# Mutating a minibinder against Chitinimonas taiwanensis amino-acid N-acetyltransferase

A phenylalanine on a target helix, touched by two strands of the binder, marks this site on the amino-acid N-acetyltransferase of Chitinimonas taiwanensis. The binder has 63 residues and meets the target mainly through three strands and a helix. Every structure here is computed, and every gain, loss or neutral effect is an estimate, not a measurement.

Target sequence: MHIEPISDLRAAQQLLAAMDLPYADLATLPDLTLVGMHSAGELVAMAGIEGHAQIGLLRSLAVAPAYRQQGLASQLIAHLEQLARQQGRHTLYLLTTSAEAFFVRHGYQAIAREAAPPALRQTSQFSTLCPASARILSKPLT

Starting binder: DEDDEYDFYTIYIKLKDKKTGKILYLYFIILAKDKKSARREMYYIYKNFSYNKDYEVIKIALN

Predicted starting complex, target first:
């Protein structure tokens, strides 16, 4: 299944809405990259990078239920890492509660919230981070 | 390989900061065997936010 840019924000919003997922914050992001996969002309999987100069935050990962268990999420993540390098980003970040071991095997490392760049700490994603099982992971791209 | 049985899900959370009234959006990537296991992790995360007096959970969802 081919991965391609999502140039129309409304398409991404419609996919998230169809799955009853929050989407309103996407319109507020000045440096957002979205990619997706289509089946029969329908967007069925997506993910994005929230850009902050030379860093990126992986977000908005979603897969339509009928397309689960086909490795689509993994393919999107790998594609976004390559795209972030092409965009000149030095580091990718993500938040996870149970996928730390997987991401560590793929070159990520856990960091403290205080070690995150100031630009990320000012985002809503980081402003209310509760300490529970949530982990901030970082991957150097260079 | 055991990784072939797992899939990525995302916990989506819409919160209200009670002090400021600001709406916040959070996303956590999880790795789970099936949707039932992912829902259990989602409820654990919900509990952490739900007893935090500074926040109101407006919506929590799983994909």

Each mutant is built on and compared with the parent, the best design up to that point.

## Leu24Ile + Ile29Val + Asn63His

After Leu24Ile + Ile29Val + Asn63His, the binder is predicted to bind far more loosely. No reliable complex emerges. In the parent, binder Ile29 rests against target Leu94 and Phe103, while its backbone pairs with target Leu95 and Thr97. Valine may underfill that space, though the other mutations also alter contacting residues.

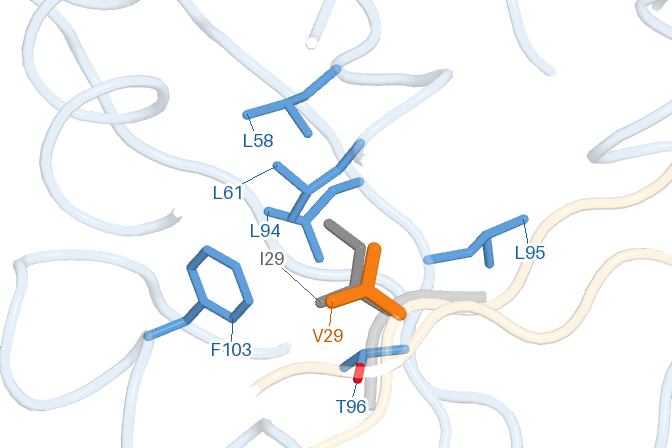
Ile29Val near target Leu94, Leu95 and Phe103, with the old side chain gray, the new one orange and target residues blue. These views use one predicted model apiece and draw its polar contacts as dashes; some don't hold up in repeat predictions, and the text doesn't count them.

## Leu26Tyr + Ile29Tyr + Lys59Tyr

Given Leu26Tyr + Ile29Tyr + Lys59Tyr, the binder is expected to bind much worse. Its placement is uncertain. Tyrosine may crowd position 29, and it cannot keep the salt bridge from binder Lys59 to target Asp20. The parent stays.

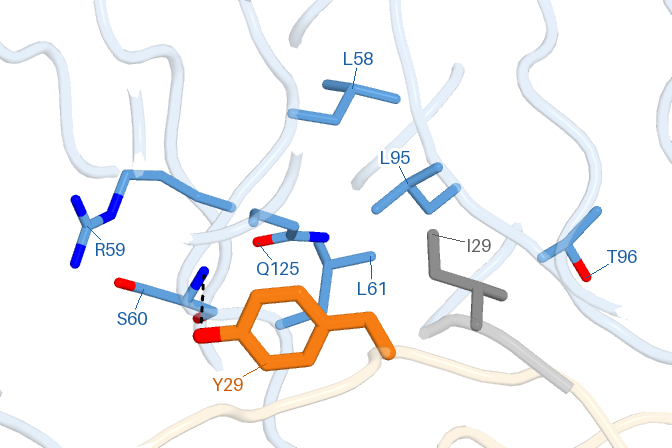
Ile29Tyr with target Leu58, Leu61, Leu95 and Thr96.

## Tyr27Phe + Ala61Leu + Leu62Tyr

Introducing Tyr27Phe + Ala61Leu + Leu62Tyr decreases predicted affinity. The binder's ring at 27 still lies against target Arg59 and Gln125, but without its hydroxyl it loses hydrogen bonds to target Asp25 and Arg59. The new leucine reaches target Leu21, apparently too little compensation, and the new tyrosine finds no lasting partner.

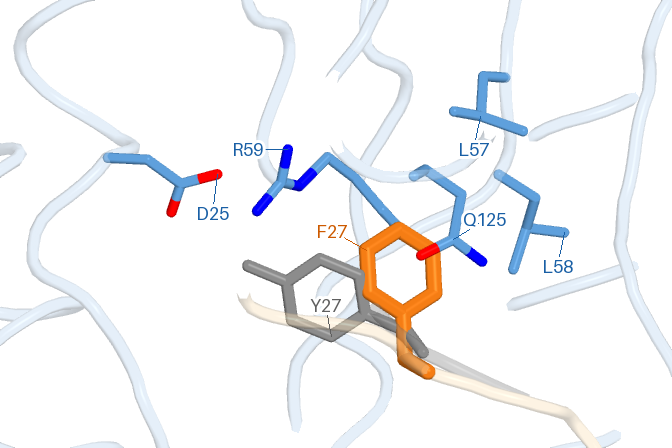
Tyr27Phe with target Asp25, Arg59 and Gln125.

## Thr10Leu + Tyr44Ser

After Thr10Leu + Tyr44Ser, the binder is predicted to bind far more loosely. Binder Thr10, on the first strand, loses its hydrogen bond to the backbone of target Leu61, as does nearby binder Tyr12. Leucine may disturb this polar patch. Binder Tyr44 only grazes the target, so any cost there is probably indirect.

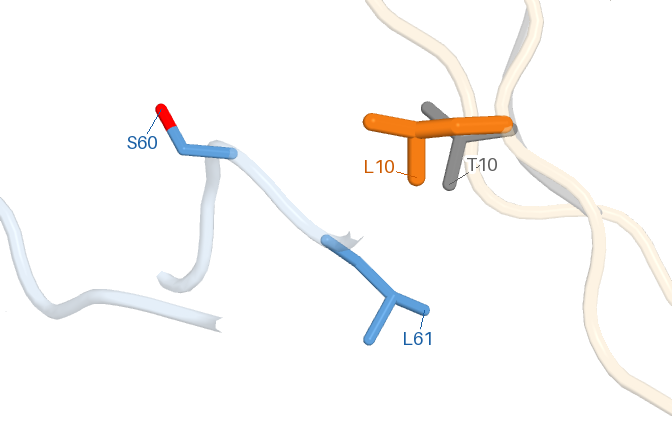
Thr10Leu beside target Ser60 and Leu61.

## Leu31Ser + Ala61Thr

If the binder is given Leu31Ser + Ala61Thr, it is expected to bind much worse. The model cannot dock it convincingly. Binder Leu31 covers target Ala99 and Phe102 in the parent, and a small, polar serine would plausibly leave them exposed. Binder Ala61 has little contact to lose.

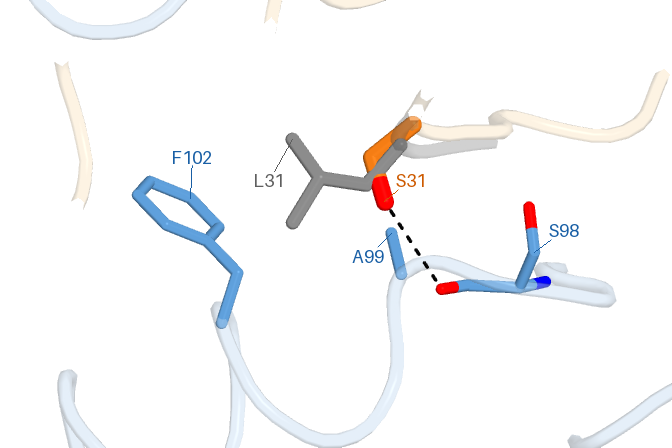
Leu31Ser with target Ser98, Ala99 and Phe102.

## Asp7Ser + Ile29Phe

Introducing Asp7Ser + Ile29Phe sharply decreases predicted affinity. The complex is poorly defined. Serine lacks the charge that pairs binder Asp7 with target Arg68, and a rigid ring may not fit the space at position 29.

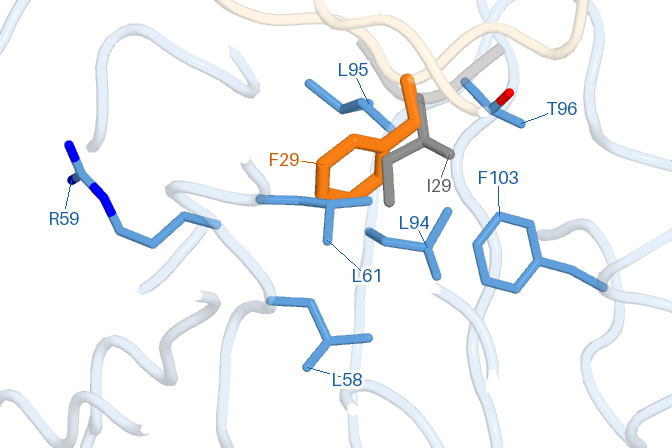
Ile29Phe among target Leu61, Leu94, Leu95 and Phe103.

## Asp7Met + Ile11Ala + Tyr25Trp

After Asp7Met + Ile11Ala + Tyr25Trp, the modelled binding is far looser. Binder Met7 still touches target Gln69, but the salt bridge to target Arg68 goes, along with that arginine's contacts to binder Phe8 and Tyr9. Binder Lys35 now sits near its like charge, suggesting that the acid helps organize this region. Binder Trp25 keeps target Pro22 but loses Asp25.

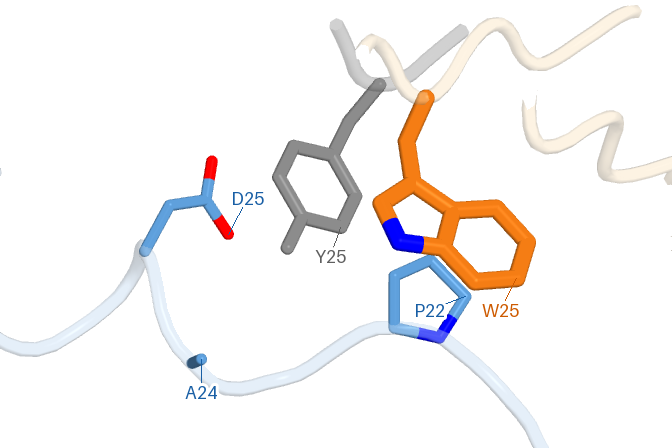
Tyr25Trp beside target Pro22, Ala24 and Asp25.

## Tyr25Gln + Ile29Lys + Ala61Leu

Given Tyr25Gln + Ile29Lys + Ala61Leu, the binder is expected to bind much worse. No dependable arrangement is found. Lysine would put a charge beside target Leu94 and Phe103, probably at high cost, while glutamine removes the ring that lies against target Pro22.

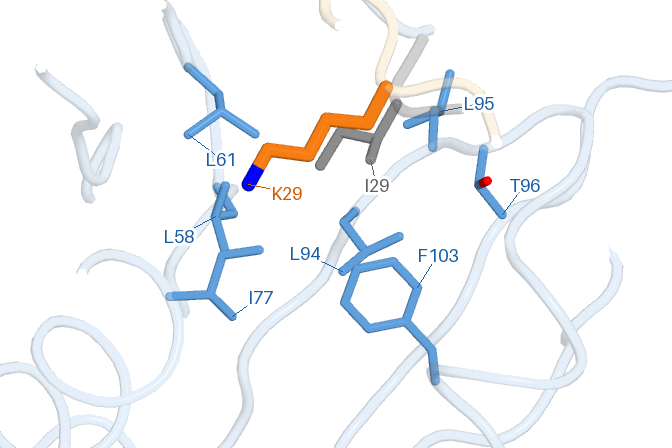
Ile29Lys, laid onto the parent's pose, near target Leu94, Leu95 and Phe103.

## Phe8Leu + Glu41Pro

Introducing Phe8Leu + Glu41Pro increases predicted affinity, and this mutant becomes the parent. Binder Leu8 keeps the backbone hydrogen bond to target Arg68 and the contacts with target Ala73, Phe102 and Phe103, giving up Ser74 and Ile77. In the binder's helix, Pro41 drops the hydrogen bonds to target Thr97 and Ser98.

The smaller leucine may let the binder settle better: binder Leu26 now reaches target Ser124, and binder Phe28 reaches target Pro131. Neither mutation can be credited alone. Binder Thr10 also loses its hydrogen bond, so that bond seems dispensable.

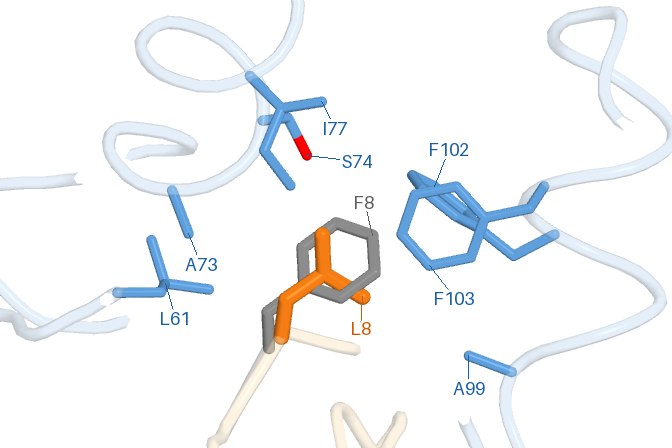
Phe8Leu among target Ala73, Ile77, Phe102 and Phe103.

## Leu26Asn + Leu31Trp + Asn63Leu

After Leu26Asn + Leu31Trp + Asn63Leu, the binder is predicted to bind far more loosely. Binder Trp31 retains the leucine's contacts, and binder Asn26 gains a hydrogen bond to target Gln125. Binder Leu63, however, loses target Met19 and the hydrogen bond to the backbone of target Val63. Binder Asp7 and Leu8 also release target Arg68, suggesting a wider shift.

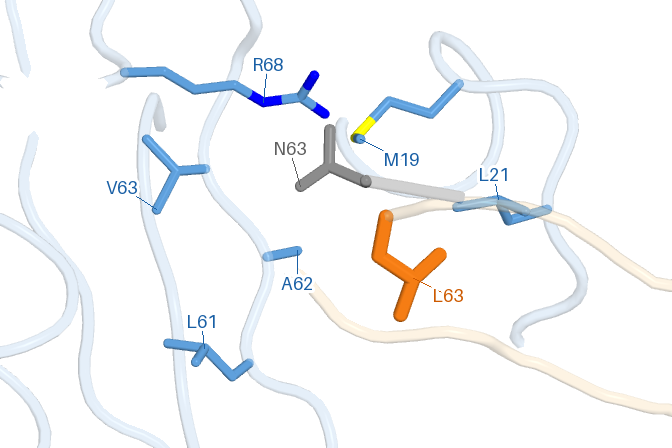
Asn63Leu with target Met19, Leu21, Ala62 and Val63.

## Glu5Lys + Tyr6Trp + Leu31Val

If the binder is given Glu5Lys + Tyr6Trp + Leu31Val, it is predicted to bind worse. Binder Val31 still touches target Ala99 and Phe102, but its backbone bond to target Ser98 goes, as does the pairing of binder Ile29 with target Thr97. Valine's branch near the backbone may displace the strand. The mutated loop residues hardly reach the target.

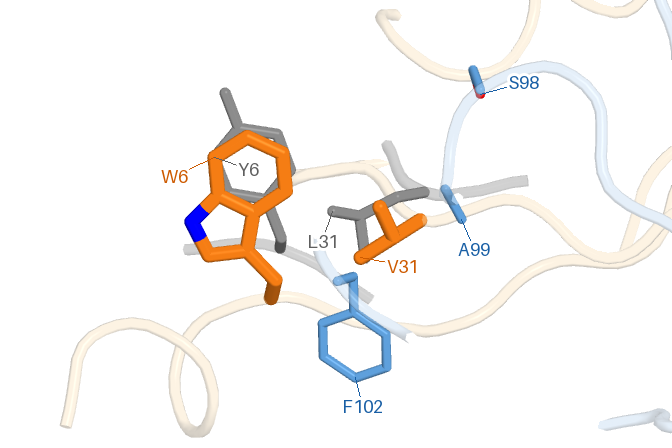
Leu31Val and Tyr6Trp, with target Ser98, Ala99 and Phe102.

## Asp3Glu + Glu5Lys + Asn48Ser

Introducing Asp3Glu + Glu5Lys + Asn48Ser leaves predicted affinity about unchanged, and the parent stays. Binder Glu3 preserves the salt bridge to target Arg105. Binder Lys5 loses a backbone bond to target Gln69, and binder Ser48 keeps target Pro131 but not Cys130. Those lost contacts seem to matter little.

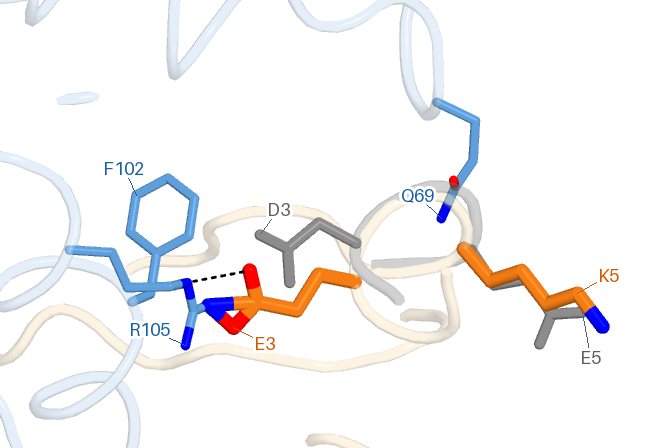
Asp3Glu and Glu5Lys with target Gln69, Phe102 and Arg105.

## Pro41Asp + Asn48Glu

After Pro41Asp + Asn48Glu, the binder is predicted to bind much as before. Position 41 remains marginal to the interface, suggesting that proline is not essential. Binder Glu48 trades contact with target Cys130 for a hydrogen bond to the backbone of target Ala132. Neither mutation is kept.

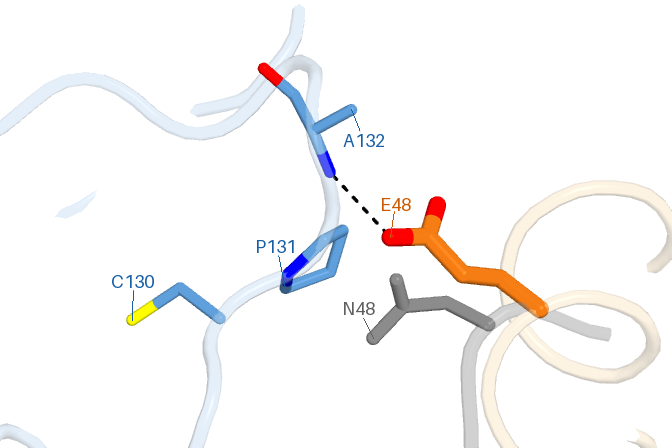
Asn48Glu beside target Cys130, Pro131 and Ala132.

## Leu24Lys + Tyr55Leu + Asn63Thr

Given Leu24Lys + Tyr55Leu + Asn63Thr, the binder is expected to bind much worse. Binder Lys24 loses target Ser124, and binder Leu55 no longer reaches target Thr128. Binder Thr63 gains a backbone bond to target Arg68 but loses target Met19, Ala62 and Val63. Both ends of the interface probably suffer.

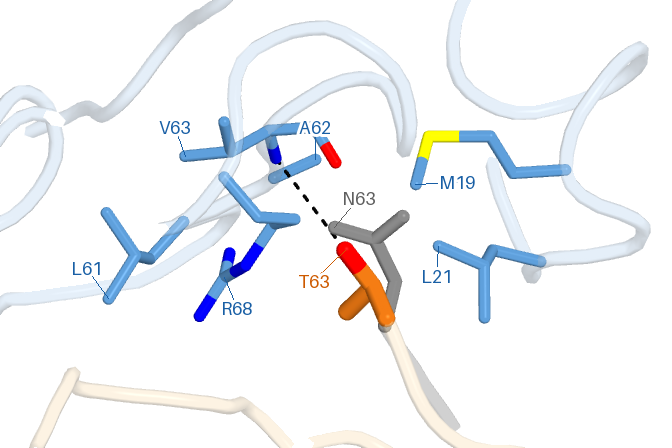
Asn63Thr with target Met19, Leu21, Val63 and Arg68.

## Leu8Tyr + Ile29Leu + Leu31Tyr

Introducing Leu8Tyr + Ile29Leu + Leu31Tyr sharply decreases predicted affinity. No trustworthy binding mode remains. All three positions face the nonpolar patch around target Phe102 and Phe103. Two tyrosines may overfill it or bury hydroxyls, and leucine branches differently from isoleucine.

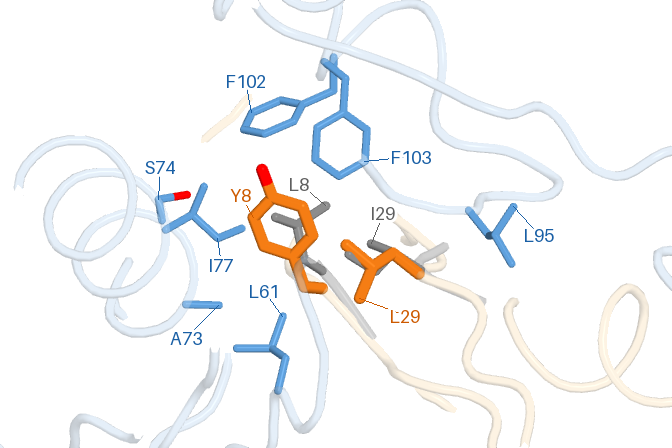
Ile29Leu and Leu8Tyr with target Ala73, Leu95, Phe102 and Phe103.

## Leu24Val + Asn48Glu

After Leu24Val + Asn48Glu, the computed binding is about as before, so the parent stays. Binder Val24 keeps target Thr128 but loses Ser124, while binder Glu48 again bonds to target Ala132. The effects may be small, or may cancel.

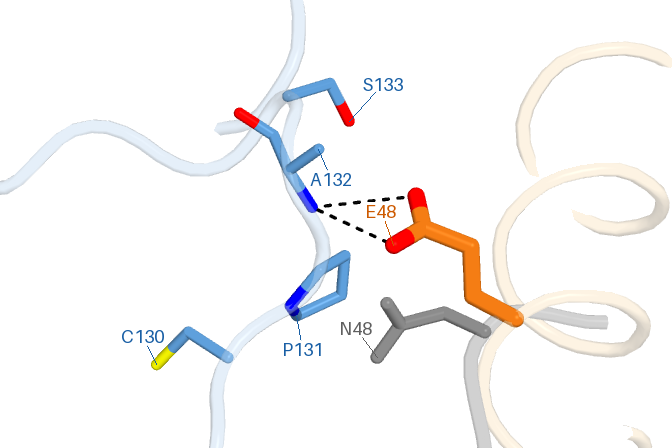
Asn48Glu with target Pro131, Ala132 and Ser133.

## Leu24Gln + Tyr25Thr

If the binder is given Leu24Gln + Tyr25Thr, it is predicted to bind worse. Binder Gln24 loses target Thr128, binder Thr25 loses target Asp25, and binder Tyr27 no longer hydrogen bonds to target Arg59. The polar replacements apparently cover this surface less well.

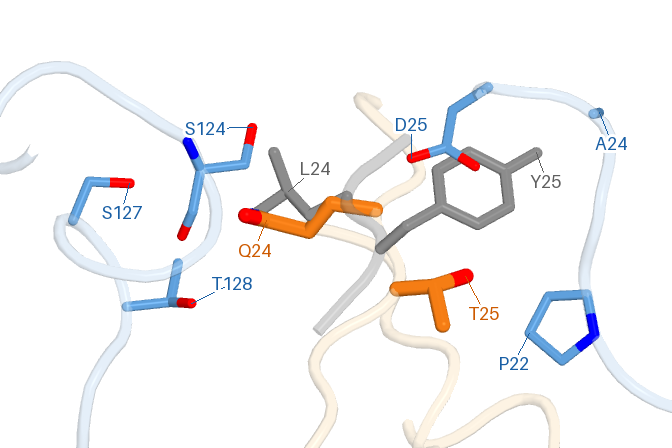
Tyr25Thr and Leu24Gln with target Pro22, Asp25, Ser124 and Thr128.

## Asp3Phe + Arg40Lys + Asn48Glu

Introducing Asp3Phe + Arg40Lys + Asn48Glu increases predicted affinity, and all three are kept. Binder Phe3 lies against target Ala101, Phe102 and Arg105, while binder Asp1 takes over the salt bridge to that arginine. Binder Glu48 bonds to target Ala132, and binder Lys40 stays off the interface. Since earlier mutants with Glu48 are neutral, the added nonpolar surface at position 3 is a plausible explanation, though it is never tested alone.

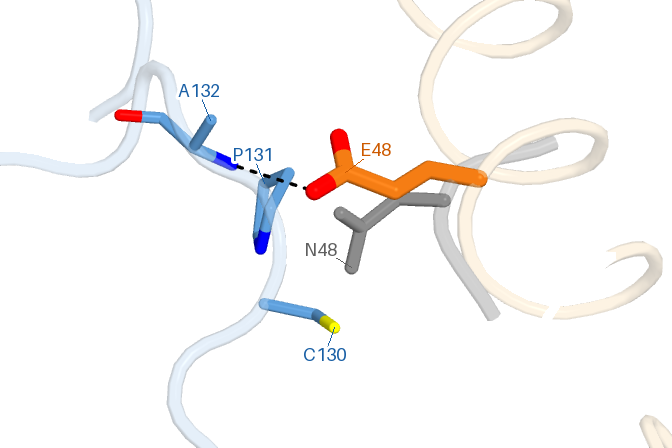
Asn48Glu next to target Cys130, Pro131 and Ala132.

## The resulting design

The best design carries Asp3Phe + Phe8Leu + Arg40Lys + Glu41Pro + Asn48Glu. It is predicted to bind far better than the starting binder, through a confidently modelled interface.

Final binder: DEFDEYDLYTIYIKLKDKKTGKILYLYFIILAKDKKSARKPMYYIYKEFSYNKDYEVIKIALN

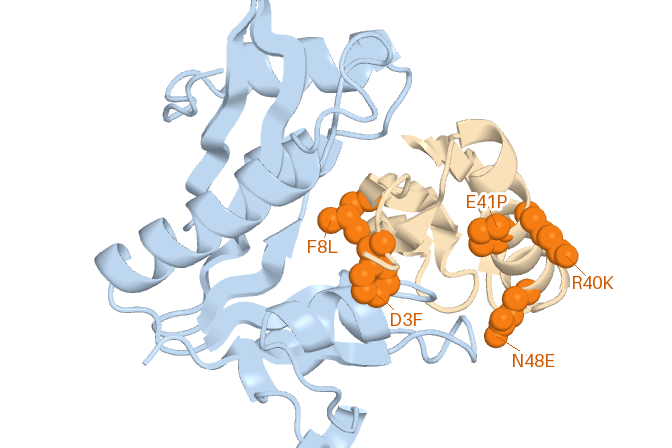
The whole final complex, with the target pale blue, the binder pale orange and side chains that differ from the start as orange spheres.

## What the target wants

The predictions favor well-fitted nonpolar side chains around target Phe102 and Phe103: binder Leu8, Ile29 and Leu31, extended by Phe3. Binder Ile29 also pairs with the target's backbone, and every mutant replacing it, even conservatively, loses a reliable complex, although each carries other mutations too.

Around that core, they favor binder Asp7 against target Arg68, an acid near target Arg105, and binder Asn63 against the backbone of target Val63. Tyrosines at binder positions 25, 27 and 55, a nonpolar residue at 24 and the small Thr10 also appear worth keeping. Binder positions 5, 41 and 48 seem more tolerant.

The changes to avoid, by these predictions, are altered shape or added charge at 29, a smaller or aromatic residue at 31, and loss of the acid at 7.